User: A tryptophan on a helix stands out at this site on bacterial holo-[acyl-carrier-protein] synthase. How does a nanobody meet it?

The target: MLDIEIKGTGIDIIEVSRVNRLIDKYGDDFISKVFTENEWRYCSSKSNPSIHLSLRIAAKEAVAKALGWQKHSIPWKDIEYNVDDEVPKVILNGRLKALAVERGIHKIIVSGTHSKEYAVCNAIAVSK

The starting nanobody: QVKLQQSGGGLVQPGGSLRLSCAASESFENVKLLGWYRQAPGNQRELVATISKDNIKLYADSVKGRFTISRDNAKNTVYLQMNNLEPGDTAVYYCNLFKSVRGDSTVDYWGQGTQVTVSS

Advisor: Numbering each chain sequentially, with no antibody scheme, it is the target's Trp40. The binder's Leu33, Ser52, Ile56 and Leu58 surround it, and Thr50 hydrogen-bonds to it. Next door, the target's Arg41 meets the binder's Tyr37, Asn96, Phe98 and Asp108. Every structure and outcome here reflects a prediction model's view, not a laboratory measurement.

User: Rate the binder substitutions Lys32 to Tyr, Leu33 to Glu, Lys57 to Asn and Thr106 to Gln, together, as positive, negative or null for affinity.

Advisor: Strongly negative, by prediction, with no reliable pose. In CDR1, Leu33 lies against the target's Trp40 and Arg41, and burying a charge there may be costly, though four simultaneous changes obscure the cause. The start remains the working design.

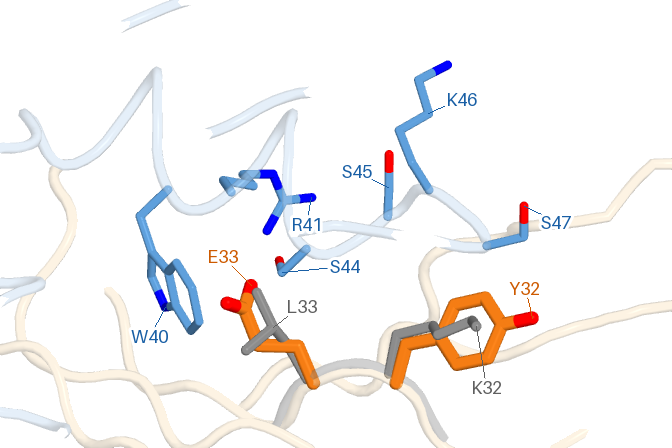
Leu33 to Glu and Lys32 to Tyr on the earlier pose near Trp40 and Arg41, with old side chains gray, new ones orange and target residues blue. Each close-up shows one of several predicted models, with close polar atoms joined by dashes; the text follows the consensus of the predictions, so the two can differ.

User: Choose a label for Lys32 to Arg with Ser52 to Asn: beneficial, detrimental or neutral.

Advisor: Beneficial, as modelled, so this becomes the working design. Lys32 only grazes the target's Ser44 to Ser47 stretch, whereas arginine lies along it and hydrogen-bonds to the Ser45 backbone. Asn52 touches the target's Trp40 more lightly than serine, while the binder's Lys53 gains a bond to the target's Ser47 backbone. Better loop anchoring may explain the gain, but neither substitution is tested alone.

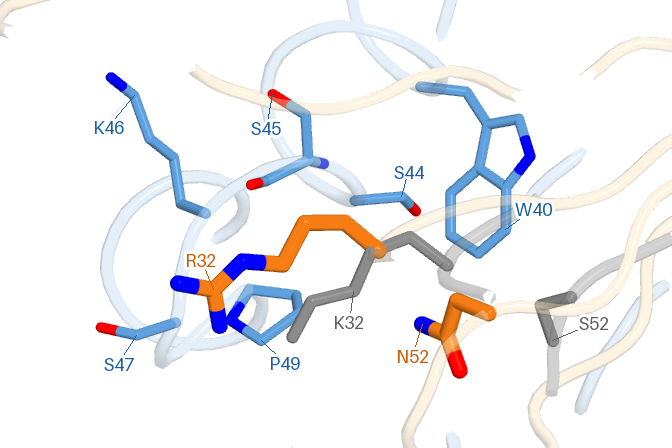
Lys32 to Arg and Ser52 to Asn with the target's Trp40, Ser45 and Ser47.

User: Does Gly103 to Trp make it a weaker binder?

Advisor: Yes, it is predicted to be weaker, and is dropped. Neither residue at this CDR3 position keeps contact with the target, and the binder's Ser100 even gains a hydrogen bond to the target's Ser45, so contacts don't explain the loss.

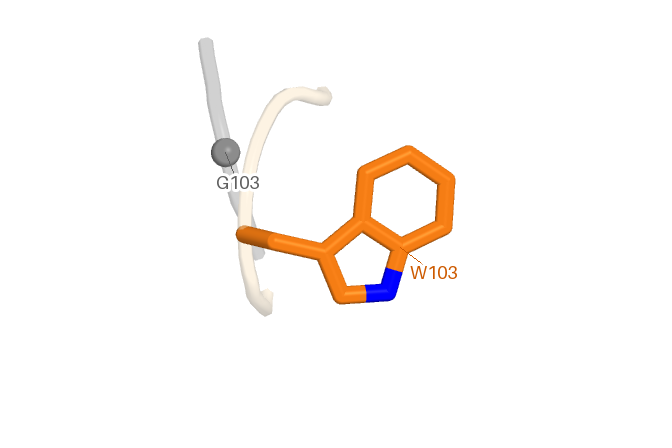
Gly103 to Trp, with no target residue close enough to draw.

User: Imagine the working design with Arg32 to Ser and Leu33 to Asp. How would affinity compare?

Advisor: Much lower predicted affinity, with no dependable pose, so it is discarded. Serine probably cannot reach the target backbone that arginine holds, and aspartate puts a charge where leucine covers the target's Trp40. Either could be responsible.

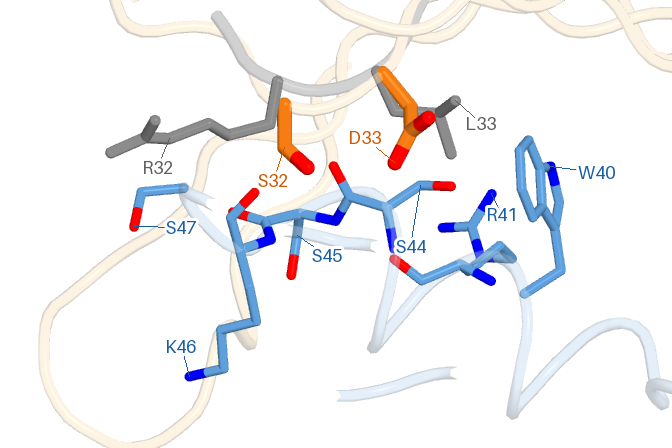
Arg32 to Ser and Leu33 to Asp on the earlier pose, near the target's Trp40 and Ser45.

User: How does Thr50 to Val with Leu58 to Pro change affinity?

Advisor: It lowers predicted affinity sharply, leaving no convincing pose, and is rejected. Valine lacks the hydroxyl for threonine's bond to the target's Trp40. Proline may distort the CDR2 strand where leucine meets the target's Ile31, Ser32 and Trp40.

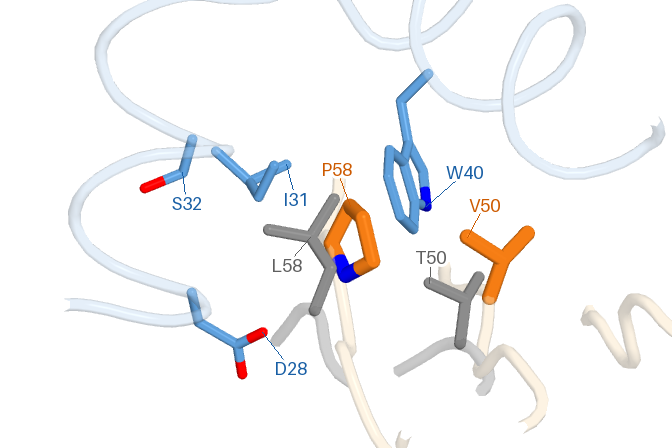
Leu58 to Pro and Thr50 to Val with the target's Ile31, Ser32 and Trp40.

User: Is Arg32 to Ala with Phe98 to Glu positive, negative or null?

Advisor: Very negative in the model, which cannot place this mutant, so it is not kept. Alanine cannot make arginine's bond to the target loop. Glutamate might seem suited to the target's Arg41, but it replaces a CDR3 ring resting on Arg41 and Ser45, perhaps sacrificing useful nonpolar cover.

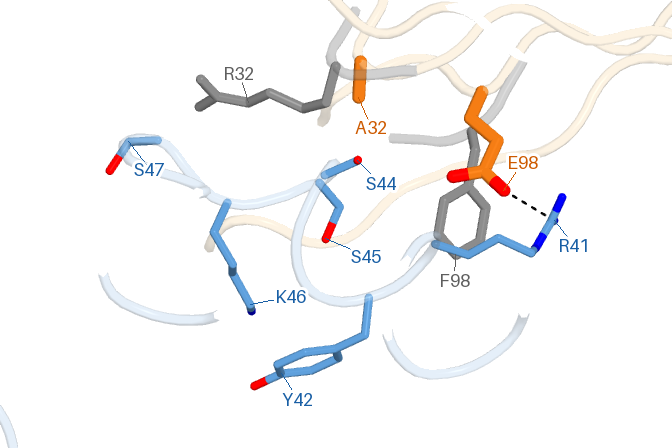
Arg32 to Ala and Phe98 to Glu with the target's Arg41 and Ser45.

User: Which label fits Leu33 to Trp with Ser100 to Lys?

Advisor: Severely detrimental, by prediction; no clear pose emerges and the working design stands. Leu33 fits against the target's Trp40, Arg41 and Ser44, and Ser100 against its Ser45. Both replacements are bigger, so crowding is plausible.

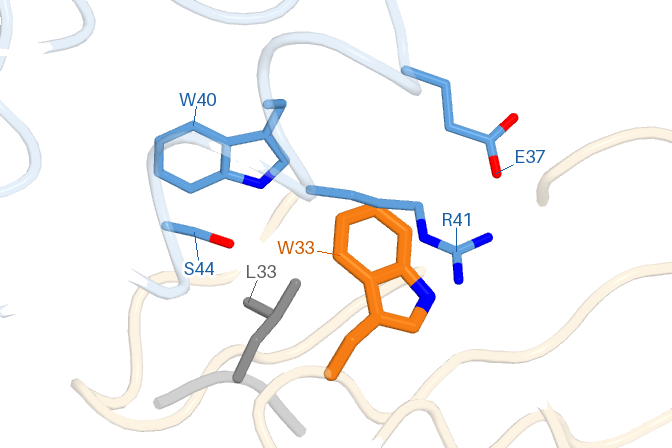
Leu33 to Trp with the target's Trp40, Arg41 and Ser44.

User: Would Ile56 to Val with Asp104 to Thr weaken binding?

Advisor: No, predicted binding is stronger, and both carry forward. Valine keeps isoleucine's contacts with the target's Ile23 and Trp40. In CDR3, Asp104 has a hydrogen bond to the target's Tyr42 and a salt bridge to its Lys46; threonine instead rests on Tyr42, Val83 and Glu86. The binder's Lys64 also loses a salt bridge, so the contacts offer no obvious reason for the gain.

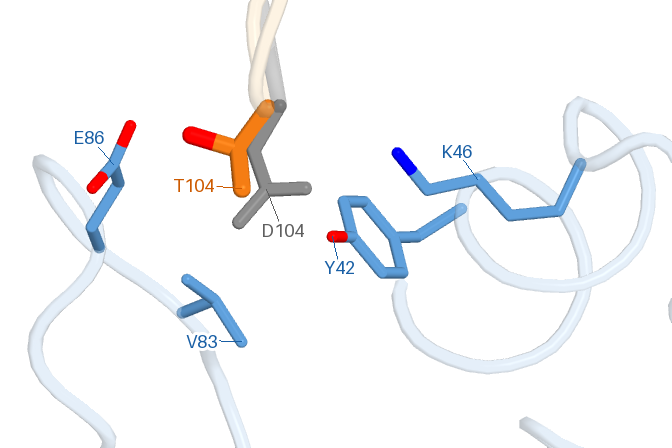
Asp104 to Thr with the target's Tyr42, Lys46, Val83 and Glu86.

User: Suppose only Phe98 to Met differs. How would affinity compare?

Advisor: Higher, as computed, making this the working design. Methionine keeps the contact with the target's Ser45 but leaves Arg41. The binder's Arg32 re-forms its bond to the Ser45 backbone, and Val56 reaches the target's Ile31. A flexible nonpolar chain may let its neighbours settle better.

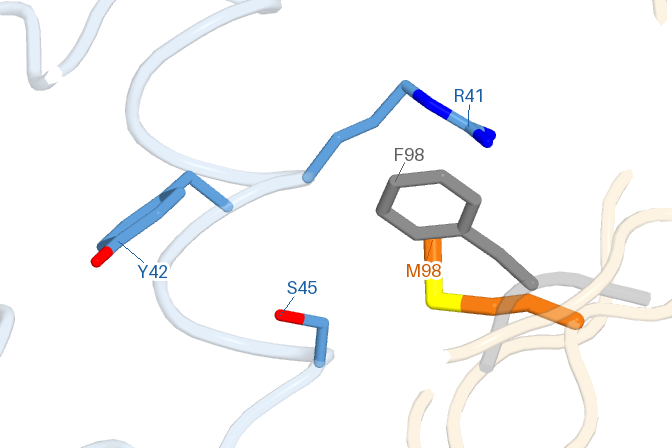
Phe98 to Met with the target's Arg41, Tyr42 and Ser45.

User: What does Thr50 to Phe with Thr104 to Ser do to affinity?

Advisor: Predicted affinity falls steeply, with no trustworthy pose, so neither stays. Thr104 by now only brushes the target's Lys46, making position 50 the likelier cause: phenylalanine, like valine, cannot hydrogen-bond to the target's Trp40, and it adds bulk.

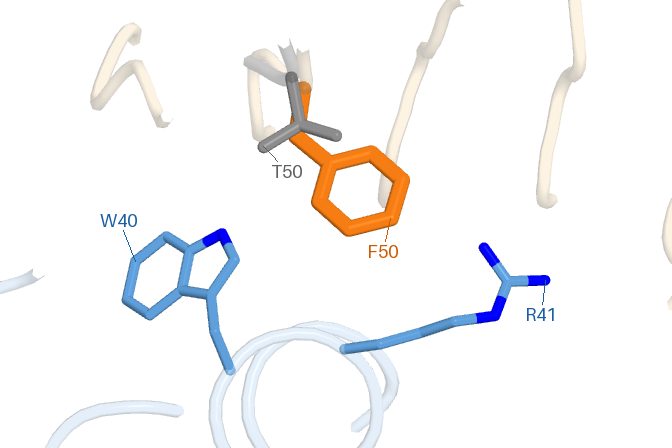
Thr50 to Phe with the target's Trp40 and Arg41.

User: How do you rate Asn52 to Arg with Lys53 to Asp?

Advisor: Null, most likely, in the prediction, so the working design is unchanged. In CDR2, arginine extends from the target's Trp40 to Ser44 and Pro49, while aspartate loses lysine's hold on the target's Ser47. Gains and losses may cancel.

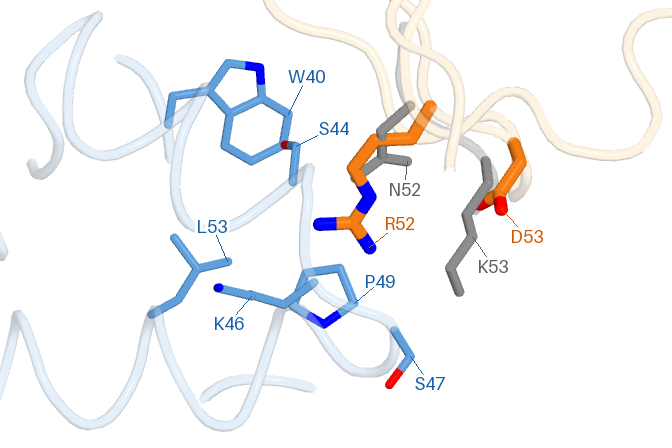
Asn52 to Arg and Lys53 to Asp with the target's Trp40, Ser44, Ser47 and Pro49.

User: Choose a label for Leu58 to Arg.

Advisor: Detrimental, as modelled, and not adopted. Arginine keeps leucine's contacts with the target's Ile31, Ser32 and Trp40 and adds backbone hydrogen bonds to Phe35 and Thr36. It also brings positive charge near the target's Lys77, which may offset those bonds.

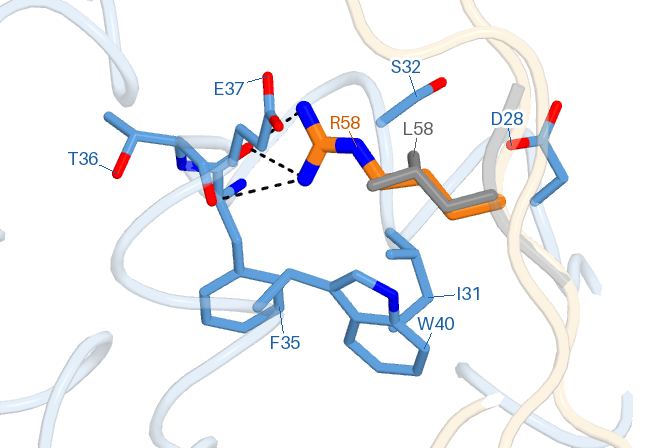
Leu58 to Arg with the target's Ile31, Phe35, Thr36 and Trp40.

User: Is the binder weaker with Asn96 to Arg?

Advisor: Yes, far weaker by prediction, with no credible pose, so asparagine stays. At the base of CDR3 it hydrogen-bonds to the target's Arg41. A second arginine there probably repels and crowds that partner.

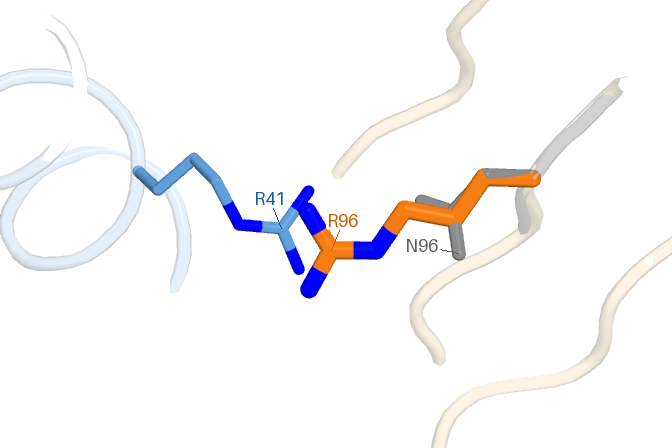
Asn96 to Arg on the earlier pose, beside the target's Arg41.

User: Picture Glu29 to Arg, Leu58 to Arg, Thr104 to Asp and Ser105 to Asp together. How would affinity compare?

Advisor: Predicted affinity is higher, and all four enter the working design. Asp104 lies against the target's Lys46, which threonine only skims, and bonds to its Ser47 backbone. Arg58 repeats its earlier contacts, while binder positions 29 and 105 make no lasting ones. Acid near lysine is a plausible benefit, but it is not isolated, and an earlier mutant improves while losing it.

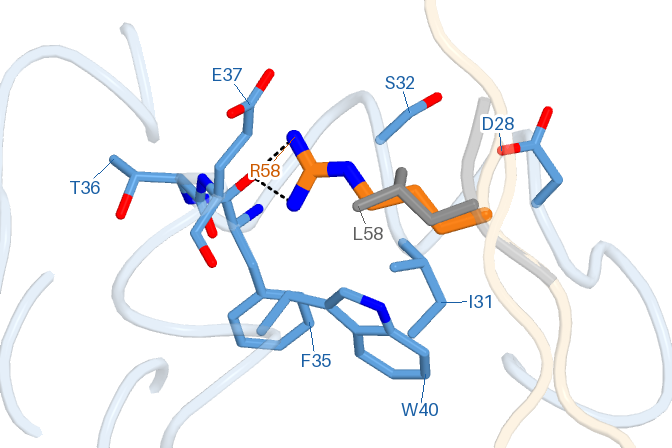
Leu58 to Arg with the target's Ile31, Phe35, Thr36 and Trp40.

User: How does reverting Arg58 to Leu change affinity?

Advisor: It leaves predicted affinity about the same, so arginine remains. Leucine keeps the contacts with the target's Ile31, Ser32 and Trp40, shedding both the backbone bonds and the charge near Lys77. The preceding gain therefore probably comes from the other substitutions.

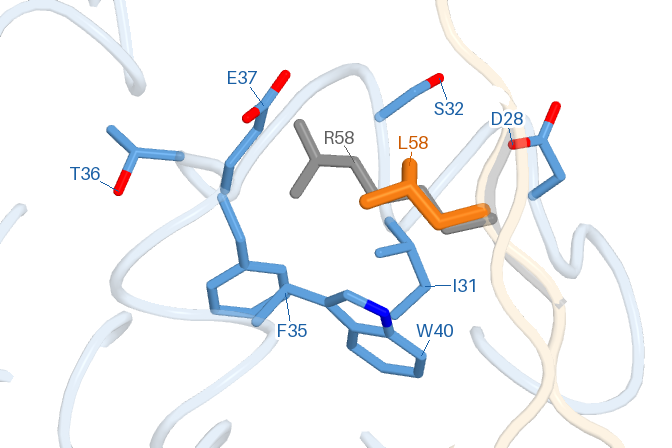
Arg58 to Leu with the target's Ile31, Phe35, Thr36 and Trp40.

User: Rate Thr50 to Val, Asn52 to Arg, Arg58 to Ile and Thr106 to Ile together.

Advisor: Strongly negative, as computed, with no settled pose, and none is kept. Three of these binder positions touch the target's Trp40, and Thr106 touches its Ser45. Losing the Thr50 hydroxyl is again a suspect, though never tested alone.

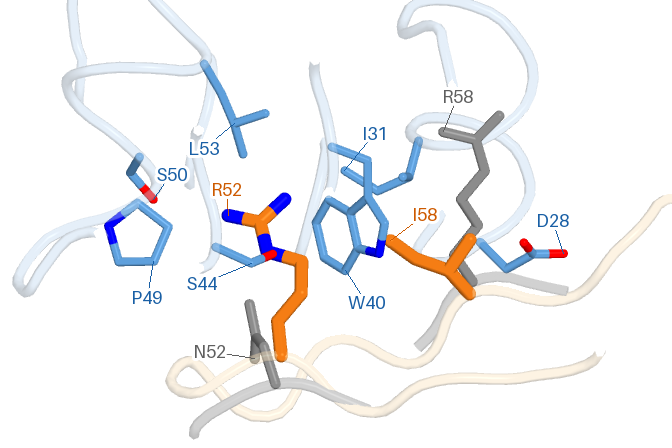
Arg58 to Ile and Asn52 to Arg on the earlier pose, near the target's Ile31, Trp40 and Pro49.

User: Which label suits Asn52 to Lys?

Advisor: Heavily detrimental, by prediction, so asparagine stays. Lysine still touches the target's Trp40, but the binder's Leu33 loses Trp40 and Arg41, and Lys53 loses its bond to the target's Ser47. Arginine is tolerated here alongside Asp53, so adjacent positive charges may matter more than length.

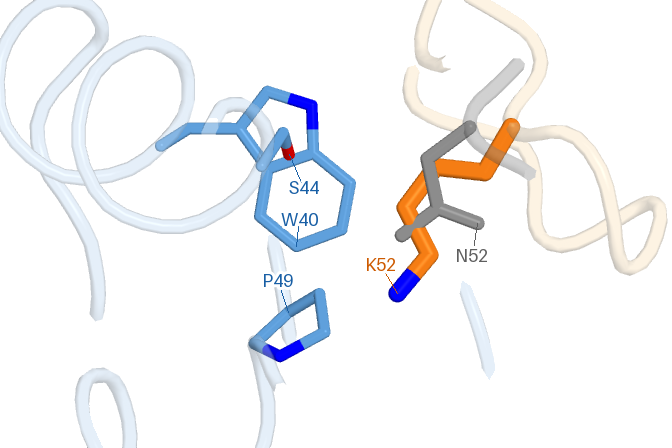
Asn52 to Lys with the target's Trp40, Ser44 and Pro49.

User: Does Asn96 to Gly with Asp104 to Gln weaken binding?

Advisor: Yes, predicted binding is far weaker, with no reliable pose, and both are rejected. Glycine has no side chain to bond with the target's Arg41, and glutamine removes the charge beside its Lys46. Since threonine is tolerated at 104, position 96 seems the likelier cause.

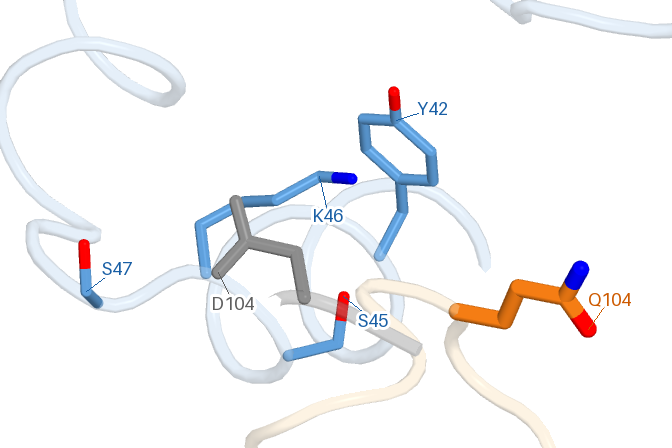
Asp104 to Gln on the earlier pose, near the target's Lys46 and Ser47.

User: Which design is best overall?

Advisor: The working design, with a confidently modelled interface and predicted binding far better than the start. It carries Glu29 to Arg, Lys32 to Arg, Ser52 to Asn, Ile56 to Val, Leu58 to Arg, Phe98 to Met and Ser105 to Asp.

Its sequence: QVKLQQSGGGLVQPGGSLRLSCAASESFRNVRLLGWYRQAPGNQRELVATINKDNVKRYADSVKGRFTISRDNAKNTVYLQMNNLEPGDTAVYYCNLMKSVRGDDTVDYWGQGTQVTVSS

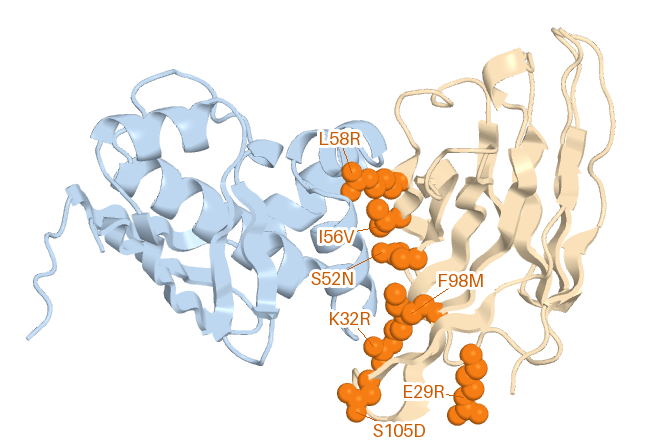
The final complex, target pale blue and binder pale orange, with side chains that differ from the start as orange spheres.

User: What does this target want from a binder?

Advisor: Around the target's Trp40, the predictions favor a binder with leucine at 33, a small hydroxyl side chain at 50, a compact polar residue at 52 and modest nonpolar packing at 56. At 58, leucine serves at least as well as arginine. For the target's Arg41, they favor keeping the binder's polar Tyr37, Asn96 and Asp108. Along the target's Ser45 to Ser47 loop, they favor flexible methionine at binder position 98 and backbone hydrogen bonds from Arg32, Lys53 and perhaps Asp104.

They disfavor arginine at 96, lysine at 52 beside Lys53, and tryptophan at 103. On the less certain evidence of combined substitutions, they also disfavor charge or bulk at 33, short side chains at 32, proline at 58, acid at 98 and losing the hydroxyl at 50.